The starting design is a nanobody modelled against ribosomal protein S14 from Burkholderiaceae.

Target sequence: MNIRVLERLSDSTLALSWHDPTSFNYSEQVWSLCTARKRGTCALSGQAIRRGQPVYRPRRVGSSVPLNSGAMILALALTPCEEEAAVASD

Starting nanobody: QVQLQESGGGLVQAGGSLRLSCAASGRHDSISSMGWFRQAPGTEREFVAAILVYWGIKYYADSVKGRFTISIDKAKNTVYLQMNSLKPEDTAVYYCAAYDNTGFHNYKEYWGQGTQVTVSS

In silico complex, binder last:
């Protein structure tokens, strides 16, 4: 599993790549900020997510539900390393 | 390790204001985000506000948007929570939190001891 933040599109939206070698890939997927409605695990940091915390989730495109629609990334887990890796990766 | 020290809590009348401070000390230069949570007796600890240190991006719980403002003084490694238009339901112990992210699936979470805020009607 490899997740890379490609670009911060706004204060509430991200573009990222989602690569799962065993199932599916999104070379660029928009994720939107929302409030966590249930407990979970951050797909990026592995950190526990509490209800009410700000998280990013895959955005629906039209009527299509993304295959990773259940995934969450904790907004507070975003760091320069993850975003710099997407921009400045060697 | 990182130590967090909150200050600025107290008793205030409804409609009033308070400003909380949280100073980080120790190995704080890798802290990626800081924020505030609160807990009233018999409830779960709930998110209030947070700031991403590098980007300056701020997040707020819906219940405090427009009334509370988070800010940071990077030179002092101190985060502030300006709380305006306080309501009795804002009464809680307010905890400072800091996150030290050192890589993919590798992070540390630090908490202060809390400061009491009491809003009387």
């Amino acid at each position: 599993m490899n997740i890379r933040v490609l670009e911060r599109l706004s204060d509430s939206t991200l573009a990222l790549s989602w690569h799962d070698p065993t199932s599916f890939n999104y070379s660029e997927q928009v994720w939107s900020l929302c409030t966590a409605r249930k407990r979970g695990t951050c797909a990026l940091s592995g950190q526990a997510i509490r209800r009410g915390q700000p998280v990013y989730r895959p955005r629906r495109v039209g009527s299509s539900v993304p295959l990773n629609s259940g995934a969450m990334i904790l907004a507070l887990a975003l760091t320069p390393c993850e975003e710099e890796a997407a921009v400045a990766s060697d | 390790q990182v130590q967090l020290q909150e200050s600025g809590g107290g008793l205030v009348q409804a409609g009033g204001s308070l400003r909380l401070s949280c100073a980080a000390s120790g190995r704080h230069d890798s802290i990626s985000s800081m924020g505030w949570f609160r807990q009233a007796p018999g409830t779960e600890r709930e998110f209030v506000a947070a700031i991403l240190v590098y980007w300056g991006i701020k997040y707020y719980a819906d219940s405090v948007k427009g009334r509370f403002t988070i800010s940071i003084d990077k030179a002092k490694n101190t985060v502030y929570l300006q709380m305006n238009s306080l309501k009795p339901e804002d009464t809680a112990v307010y905890y400072c939190a800091a996150y030290d992210n050192t890589g993919f699936h590798n992070y540390k979470e630090y908490w202060g001891q809390g400061t009491q805020v009491t809003v009387s009607s």

Every structure and binding effect described here is computed, and none has been measured. Numbering runs sequentially along each chain, with no antibody scheme.

The nanobody gathers around the target's Leu76, touching it with Ser33 from CDR1, Ala50, Leu52 and Tyr59 from CDR2, and Tyr99 from CDR3. Its framework residues Phe37 and Phe47 rest on the target's Gln53, while the rest of CDR3 reaches toward the target's Leu44 to Arg50. Each step mutates the incumbent, the best design so far.

Step 1 combines W55Y, Y99E and H105G. In CDR2, Trp55 grazes the target's Pro80; Tyr99 lies against its Gln47 and Leu76; and His105, in CDR3, hydrogen-bonds to its Leu44 backbone. Predicted affinity falls sharply, and no reliable pose emerges. A charge beside the target's greasy Leu76 could be costly, but the mutations cannot be separated here.

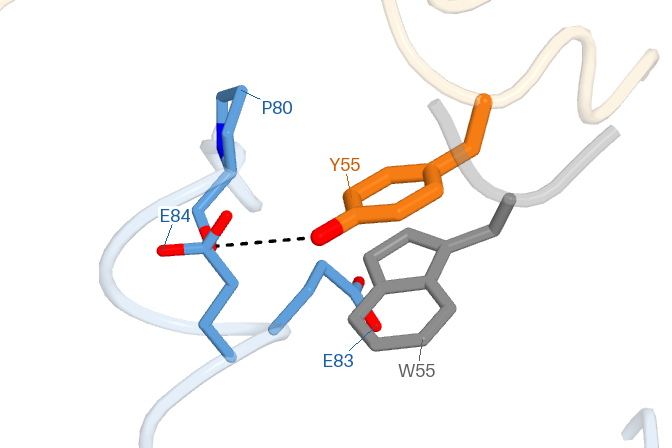
W55Y near the target's Pro80, Glu83 and Glu84, with the old side chain gray, the new one orange and target residues blue. Each close-up shows one of several predicted models, with close polar atoms joined by dashes; the discussion ignores those that don't recur across predictions.

Step 2 is N101D alone, at a CDR3 asparagine that hydrogen-bonds to the target's Ala77 backbone and touches Thr79. The mutation is predicted to be harmful, leaving the pose uncertain. Aspartate has nearly the same shape, so its charge may be the trouble.

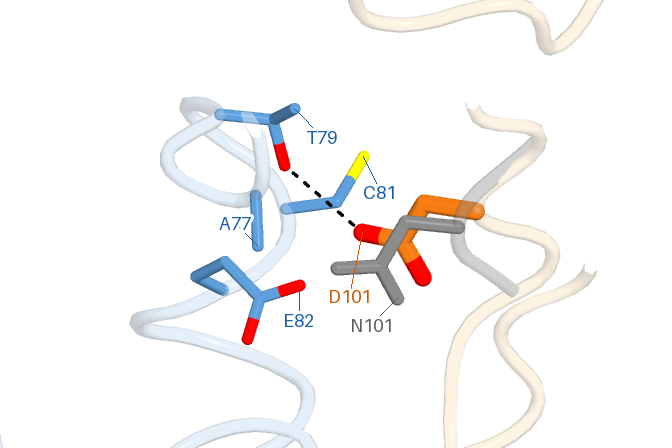
N101D with the target's Ala77, Thr79 and Glu82.

Step 3 makes S33Y, F104Y and H105V. Ser33 hydrogen-bonds to the target's Leu76 backbone, while Phe104 and His105 meet its Leu44. Predicted affinity falls, with no dependable pose. One possibility is that tyrosine overfills the serine's spot.

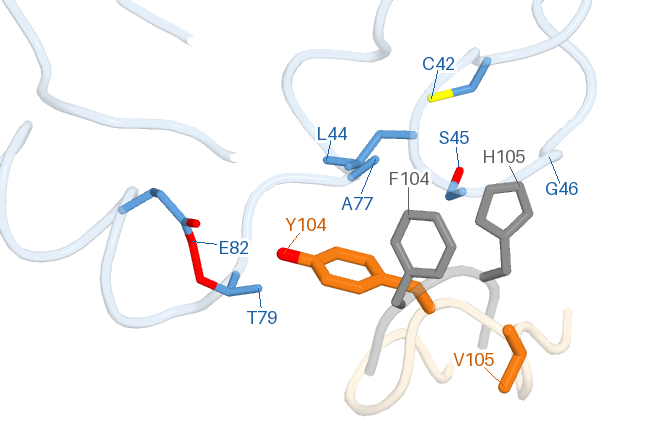
F104Y and H105V with the target's Leu44, Ser45 and Gly46.

Step 4 brings I57L, Y99R and N101R. Ile57, in CDR2, leans on the target's Arg8, Tyr99 on Gln47 and Leu76, and Asn101 on Ala77 and Thr79. The set is predicted to be very harmful, and the binder has no clear placement. Long, charged arginines may fit poorly where neutral residues sat.

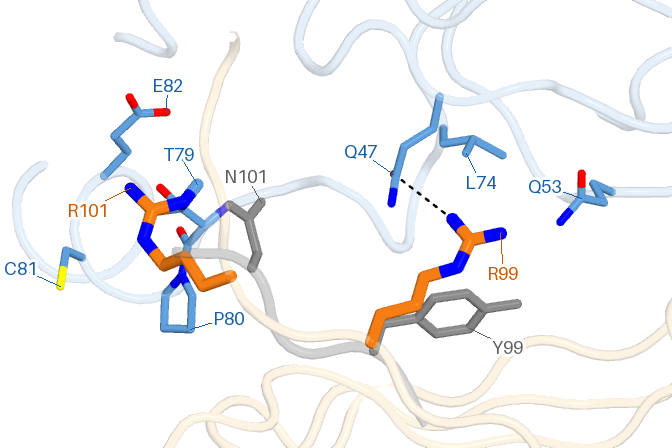
N101R and Y99R with the target's Gln47, Thr79 and Glu82.

Step 5, Y59W, enlarges a ring that touches the target's Leu33, Pro54, Ala75 and Leu76 and hydrogen-bonds to its Tyr56. Predicted affinity holds steady. The pose shifts, and tryptophan keeps the target's Leu33 and Pro54, reaches Cys34 and Thr35, and bonds to the Gly52 backbone instead. The new contacts seem to replace the old.

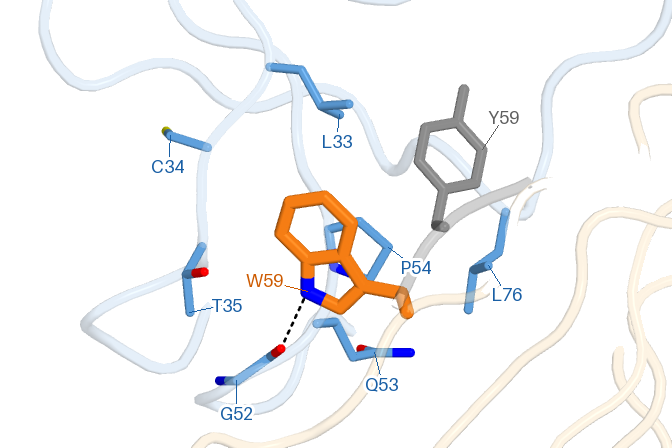
Y59W with the target's Leu33, Gly52 and Pro54.

Step 6 tries Y54D, where a CDR2 tyrosine rests on the target's Pro80. It is predicted to be harmless. Aspartate still touches the proline, suggesting that this contact needs no ring.

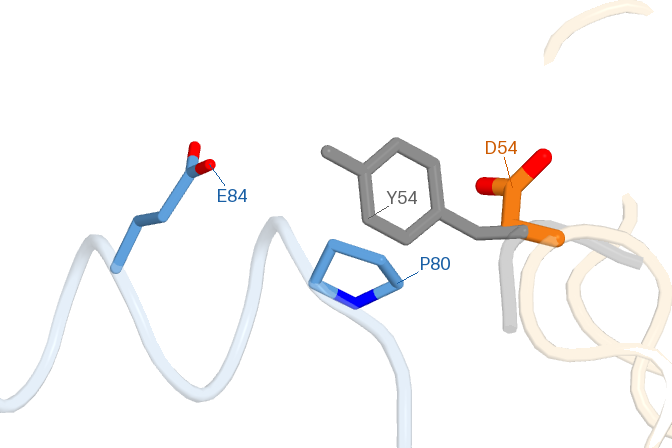
Y54D with the target's Pro80 and Glu84.

Step 7 joins S32T, I57T and Y107E. Ser32, in CDR1, brushes the target's Leu76 and Thr79, Ile57 meets Arg8, and CDR3's Tyr107 meets Gln47. Predicted affinity barely moves. Thr32 stays marginal, Thr57 hydrogen-bonds to the target's Arg8, and Glu107 finds no lasting partner, so gains and losses may cancel.

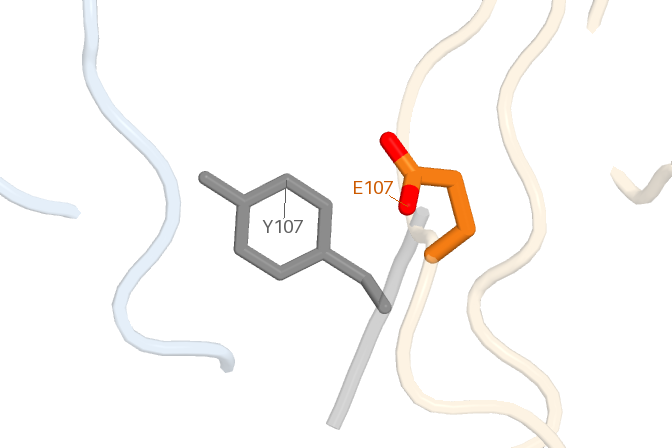
Y107E, with the old binder laid onto the new pose and no target residue close enough to draw.

Step 8 makes S32N, L52R and H105G. Ser32 skims the target's Leu76 and Thr79, Leu52 presses on Leu76, and His105 holds the Leu44 backbone. Together they are predicted to be harmless. In a shifted pose, Arg52 bonds to the target's Leu76 and Leu78 backbone and forms a salt bridge with Glu83. Asn32 makes only glancing contact and Gly105 none that lasts, so the arginine may be offsetting the lost histidine.

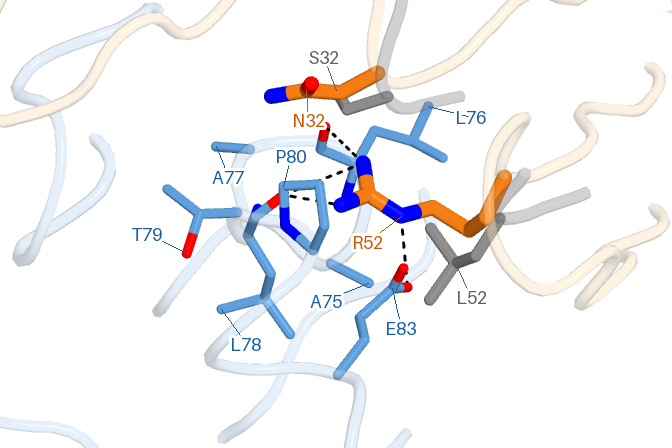
L52R and S32N with the target's Leu76, Leu78 and Glu83.

Step 9 combines Y54I, Y107Q and E109D. The tyrosines touch the target's Pro80 and Gln47 respectively, and CDR3's Glu109 forms a salt bridge with its Arg50. Down goes predicted affinity, with no trustworthy pose. Both tyrosines have been replaced before without cost, so the shorter acid at 109 is a suspect, though an unproven one.

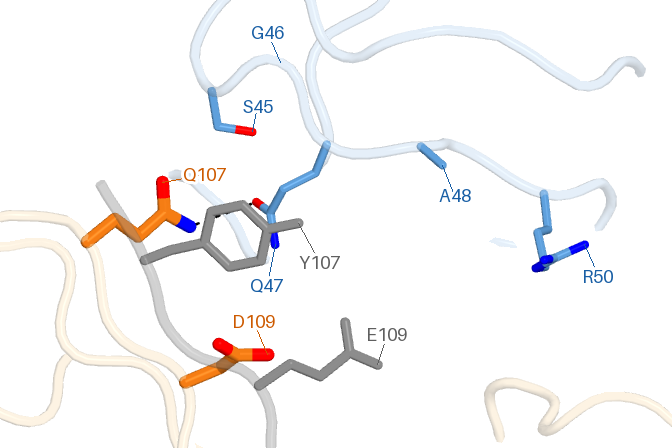
Y107Q and E109D with the target's Gln47 and Arg50.

Step 10 tries L52I, W55Y and Y107T, at residues that touch the target's Leu76, Pro80 (faintly) and Gln47. Predicted affinity stays level. Ile52 keeps the target's Leu76, Tyr55 reaches Arg8, and Thr107 meets Gln47 and Ala77, while Asn101 and Tyr59 lose their hydrogen bonds. With W55Y and H105G each now tolerated in other company, Y99E looks the likeliest cause of the fall in step 1.

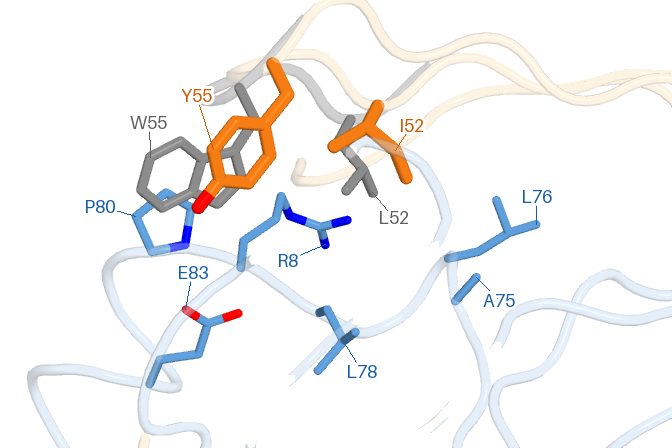
W55Y and L52I with the target's Arg8, Leu76 and Pro80.

Step 11 brings S33Y, Y54F and Y59R. Ser33 bonds to the target's Leu76 backbone, Tyr54 touches Pro80, and Tyr59 covers the patch around Leu33 and Pro54. Predicted affinity drops steeply, and no convincing pose remains. Crowding at binder position 33 or losing the ring at 59 could each be responsible.

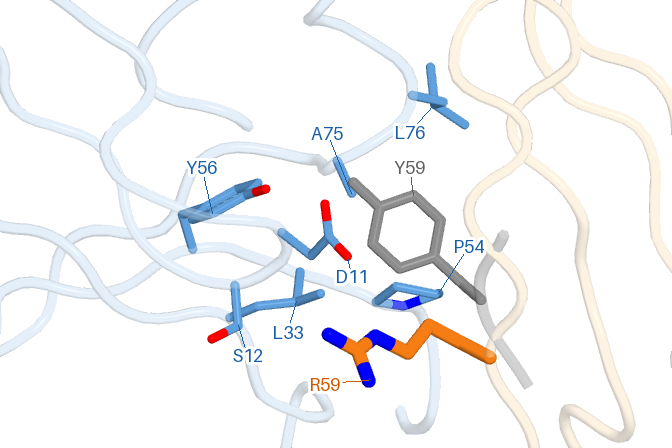
Y59R with the target's Leu33, Pro54 and Tyr56.

Step 12 is S32N by itself, at the serine that only skims the target's Leu76 and Thr79. Predicted affinity rises, and this design becomes the incumbent. Asn32 hydrogen-bonds to the backbone of the target's Leu76 and Leu78 and touches Thr79. Its longer amide apparently spans a gap that serine and threonine leave open. In step 8, Arg52 held those same backbone positions, which may explain why Asn32 did little there.

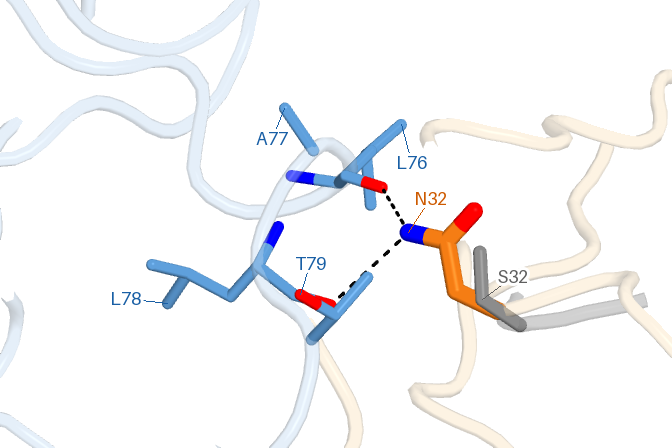
S32N with the target's Leu76, Leu78 and Thr79.

Step 13 makes I57Y, where the incumbent's isoleucine touches the target's Arg8 and Asp11. The swap is predicted to be harmless. Tyrosine keeps the same partners, so extra bulk alone seems to add little.

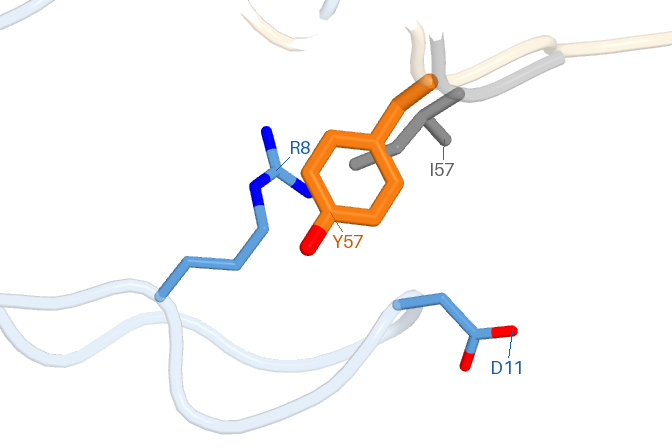
I57Y with the target's Arg8 and Asp11.

Step 14, I57R, puts a charge against that same pair. Predicted affinity is essentially unchanged. Arg57 forms salt bridges with the target's Asp11 and Glu83 but sits close to its Arg8, and repulsion may cancel the attraction.

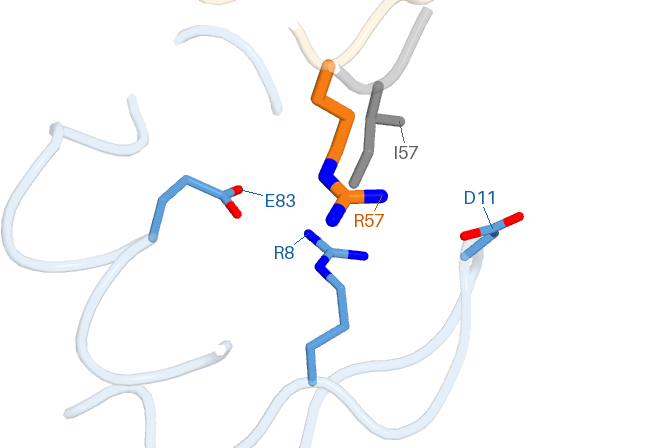
I57R with the target's Arg8, Asp11 and Glu83.

Step 15 combines N32Q, Y54W and Y59A. Asn32 holds the target's Leu76 and Leu78 backbone, Tyr54 touches Pro80, and Tyr59 lies across Leu33, Pro54 and Ala75. The trio is predicted to be very harmful, and the pose is unresolved. Alanine would leave the ring's patch bare and glutamine might overshoot the backbone, though neither is tested alone.

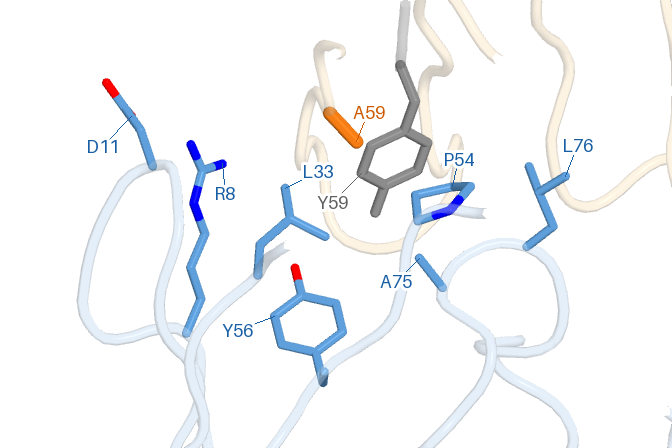
Y59A with the target's Leu33, Pro54 and Tyr56.

Step 16 reworks CDR2 with Y54R, W55Q and I57Y. In the incumbent, Tyr54 touches the target's Pro80, Trp55 spans Arg8 and Leu78 to Pro80, and Ile57 meets Arg8 and Asp11. The combination is predicted to be helpful and is carried forward. Arg54 stays on the target's Pro80, Gln55 touches Pro80 and Glu84, and Tyr57 rests on Arg8. Since I57Y alone made no difference, the gain probably involves the other mutations, whose polar side chains may suit this acidic edge of the target.

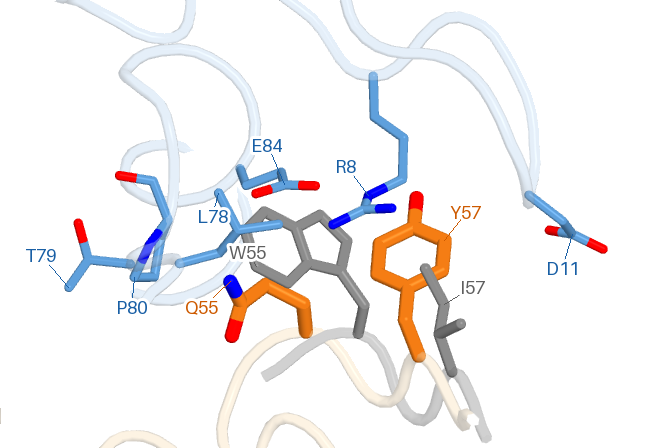
W55Q and I57Y with the target's Arg8, Pro80 and Glu84.

Step 17, Y59F, removes the hydroxyl that bonds to the target's Tyr56 from a ring that also touches Leu33, Pro54 and Ala75. Predicted affinity falls. Phenylalanine keeps the other partners but loses the target's Tyr56. The site seems to prefer a ring that can also hydrogen-bond, as tryptophan did in step 5.

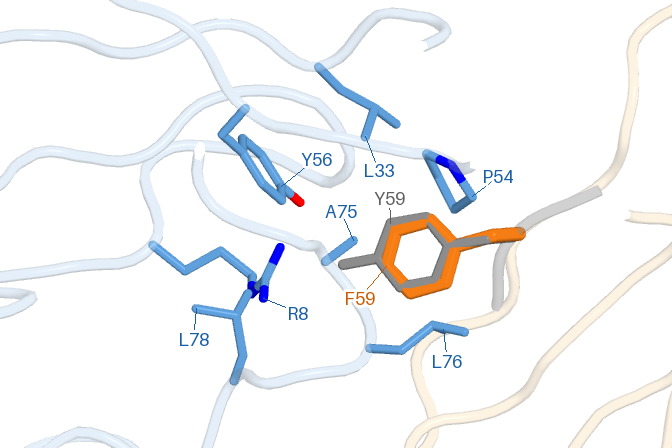
Y59F with the target's Leu33, Pro54 and Tyr56.

Step 18 makes D29L, V53R and Y99L. Asp29 in CDR1 and Val53 in CDR2 have no lasting target contact, while Tyr99 touches the target's Gln47 and Leu76. Predicted affinity rises, giving a new incumbent. Leu29 stays clear of the target, Arg53 grazes its Asp90, and Leu99 meets its Gln47 and Ala77. Nearby, Arg54 gains a salt bridge with the target's Asp90, and Tyr107 gains hydrogen bonds to Gln47 and Ala77 as Asn101 releases Ala77. A smaller residue at 99 may let CDR3 resettle, and the added positive charge may suit the target's acidic tail, but no mutation can be credited alone.

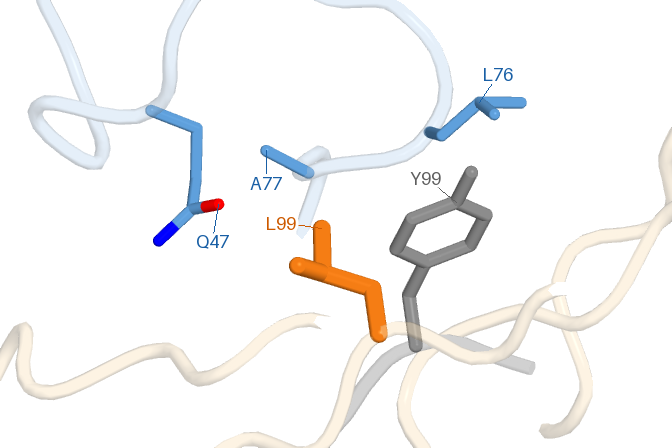
Y99L with the target's Gln47, Leu76 and Ala77.

Step 19, Q55W, restores tryptophan where glutamine now bonds to the target's Leu78 backbone and touches Pro80 and Glu84. The reversal is predicted to be harmful. Trp55 lies against the target's Arg8, Leu78 and Pro80 without that bond, and Arg54's salt bridge and a hydrogen bond from Tyr57 to the target's Arg8 also vanish. The slimmer amide probably both anchors the loop and leaves its neighbours room.

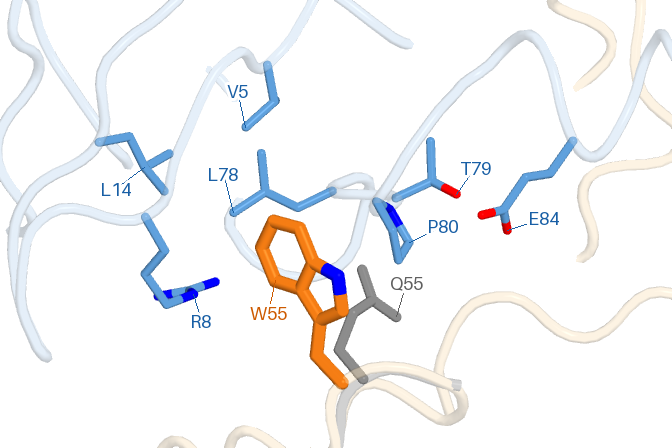
Q55W with the target's Arg8, Leu78 and Pro80.

The best design overall comes from step 18, carrying D29L, S32N, V53R, Y54R, W55Q, I57Y and Y99L. Its predicted affinity is far above the starting design's, and its interface is modelled with confidence.

Final nanobody: QVQLQESGGGLVQAGGSLRLSCAASGRHLSINSMGWFRQAPGTEREFVAAILRRQGYKYYADSVKGRFTISIDKAKNTVYLQMNSLKPEDTAVYYCAALDNTGFHNYKEYWGQGTQVTVSS

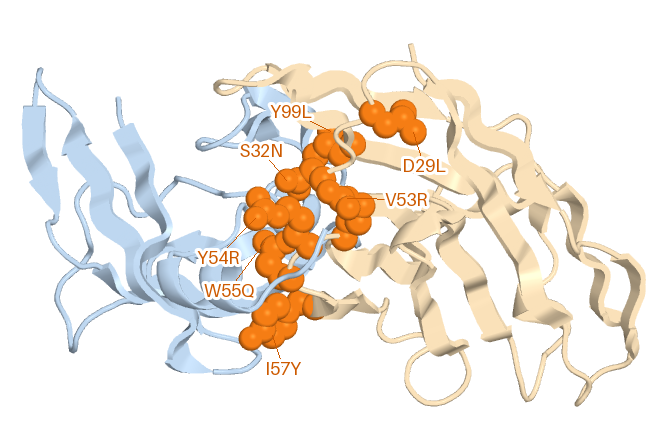
The whole final complex, with the target pale blue, the binder pale orange and side chains that differ from the start as orange spheres.

The predictions favor a binder that grips the target's backbone from Leu76 to Leu78 with modest polar side chains (Asn32, Ser33 and Gln55) while covering Leu76 with Ala50 and Leu52. At binder position 59 they favor an aromatic ring with a hydrogen-bonding group, facing the target's Leu33, Pro54 and Tyr56. Leu99 and Tyr107 cover the target's Gln47 and Ala77, and the framework phenylalanines stay on its Gln53. Charges are best placed where they have partners, as with Arg54 by the target's Asp90 and Glu109 by its Arg50. Binder position 57 accepts many side chains.

The clearest things to avoid are aspartate at binder position 101, phenylalanine at 59, and tryptophan at 55 in the finished loop. Tyrosine at 33, a charge at 99, aspartate at 109 and a non-aromatic residue at 59 also accompany predicted losses, though only alongside other mutations.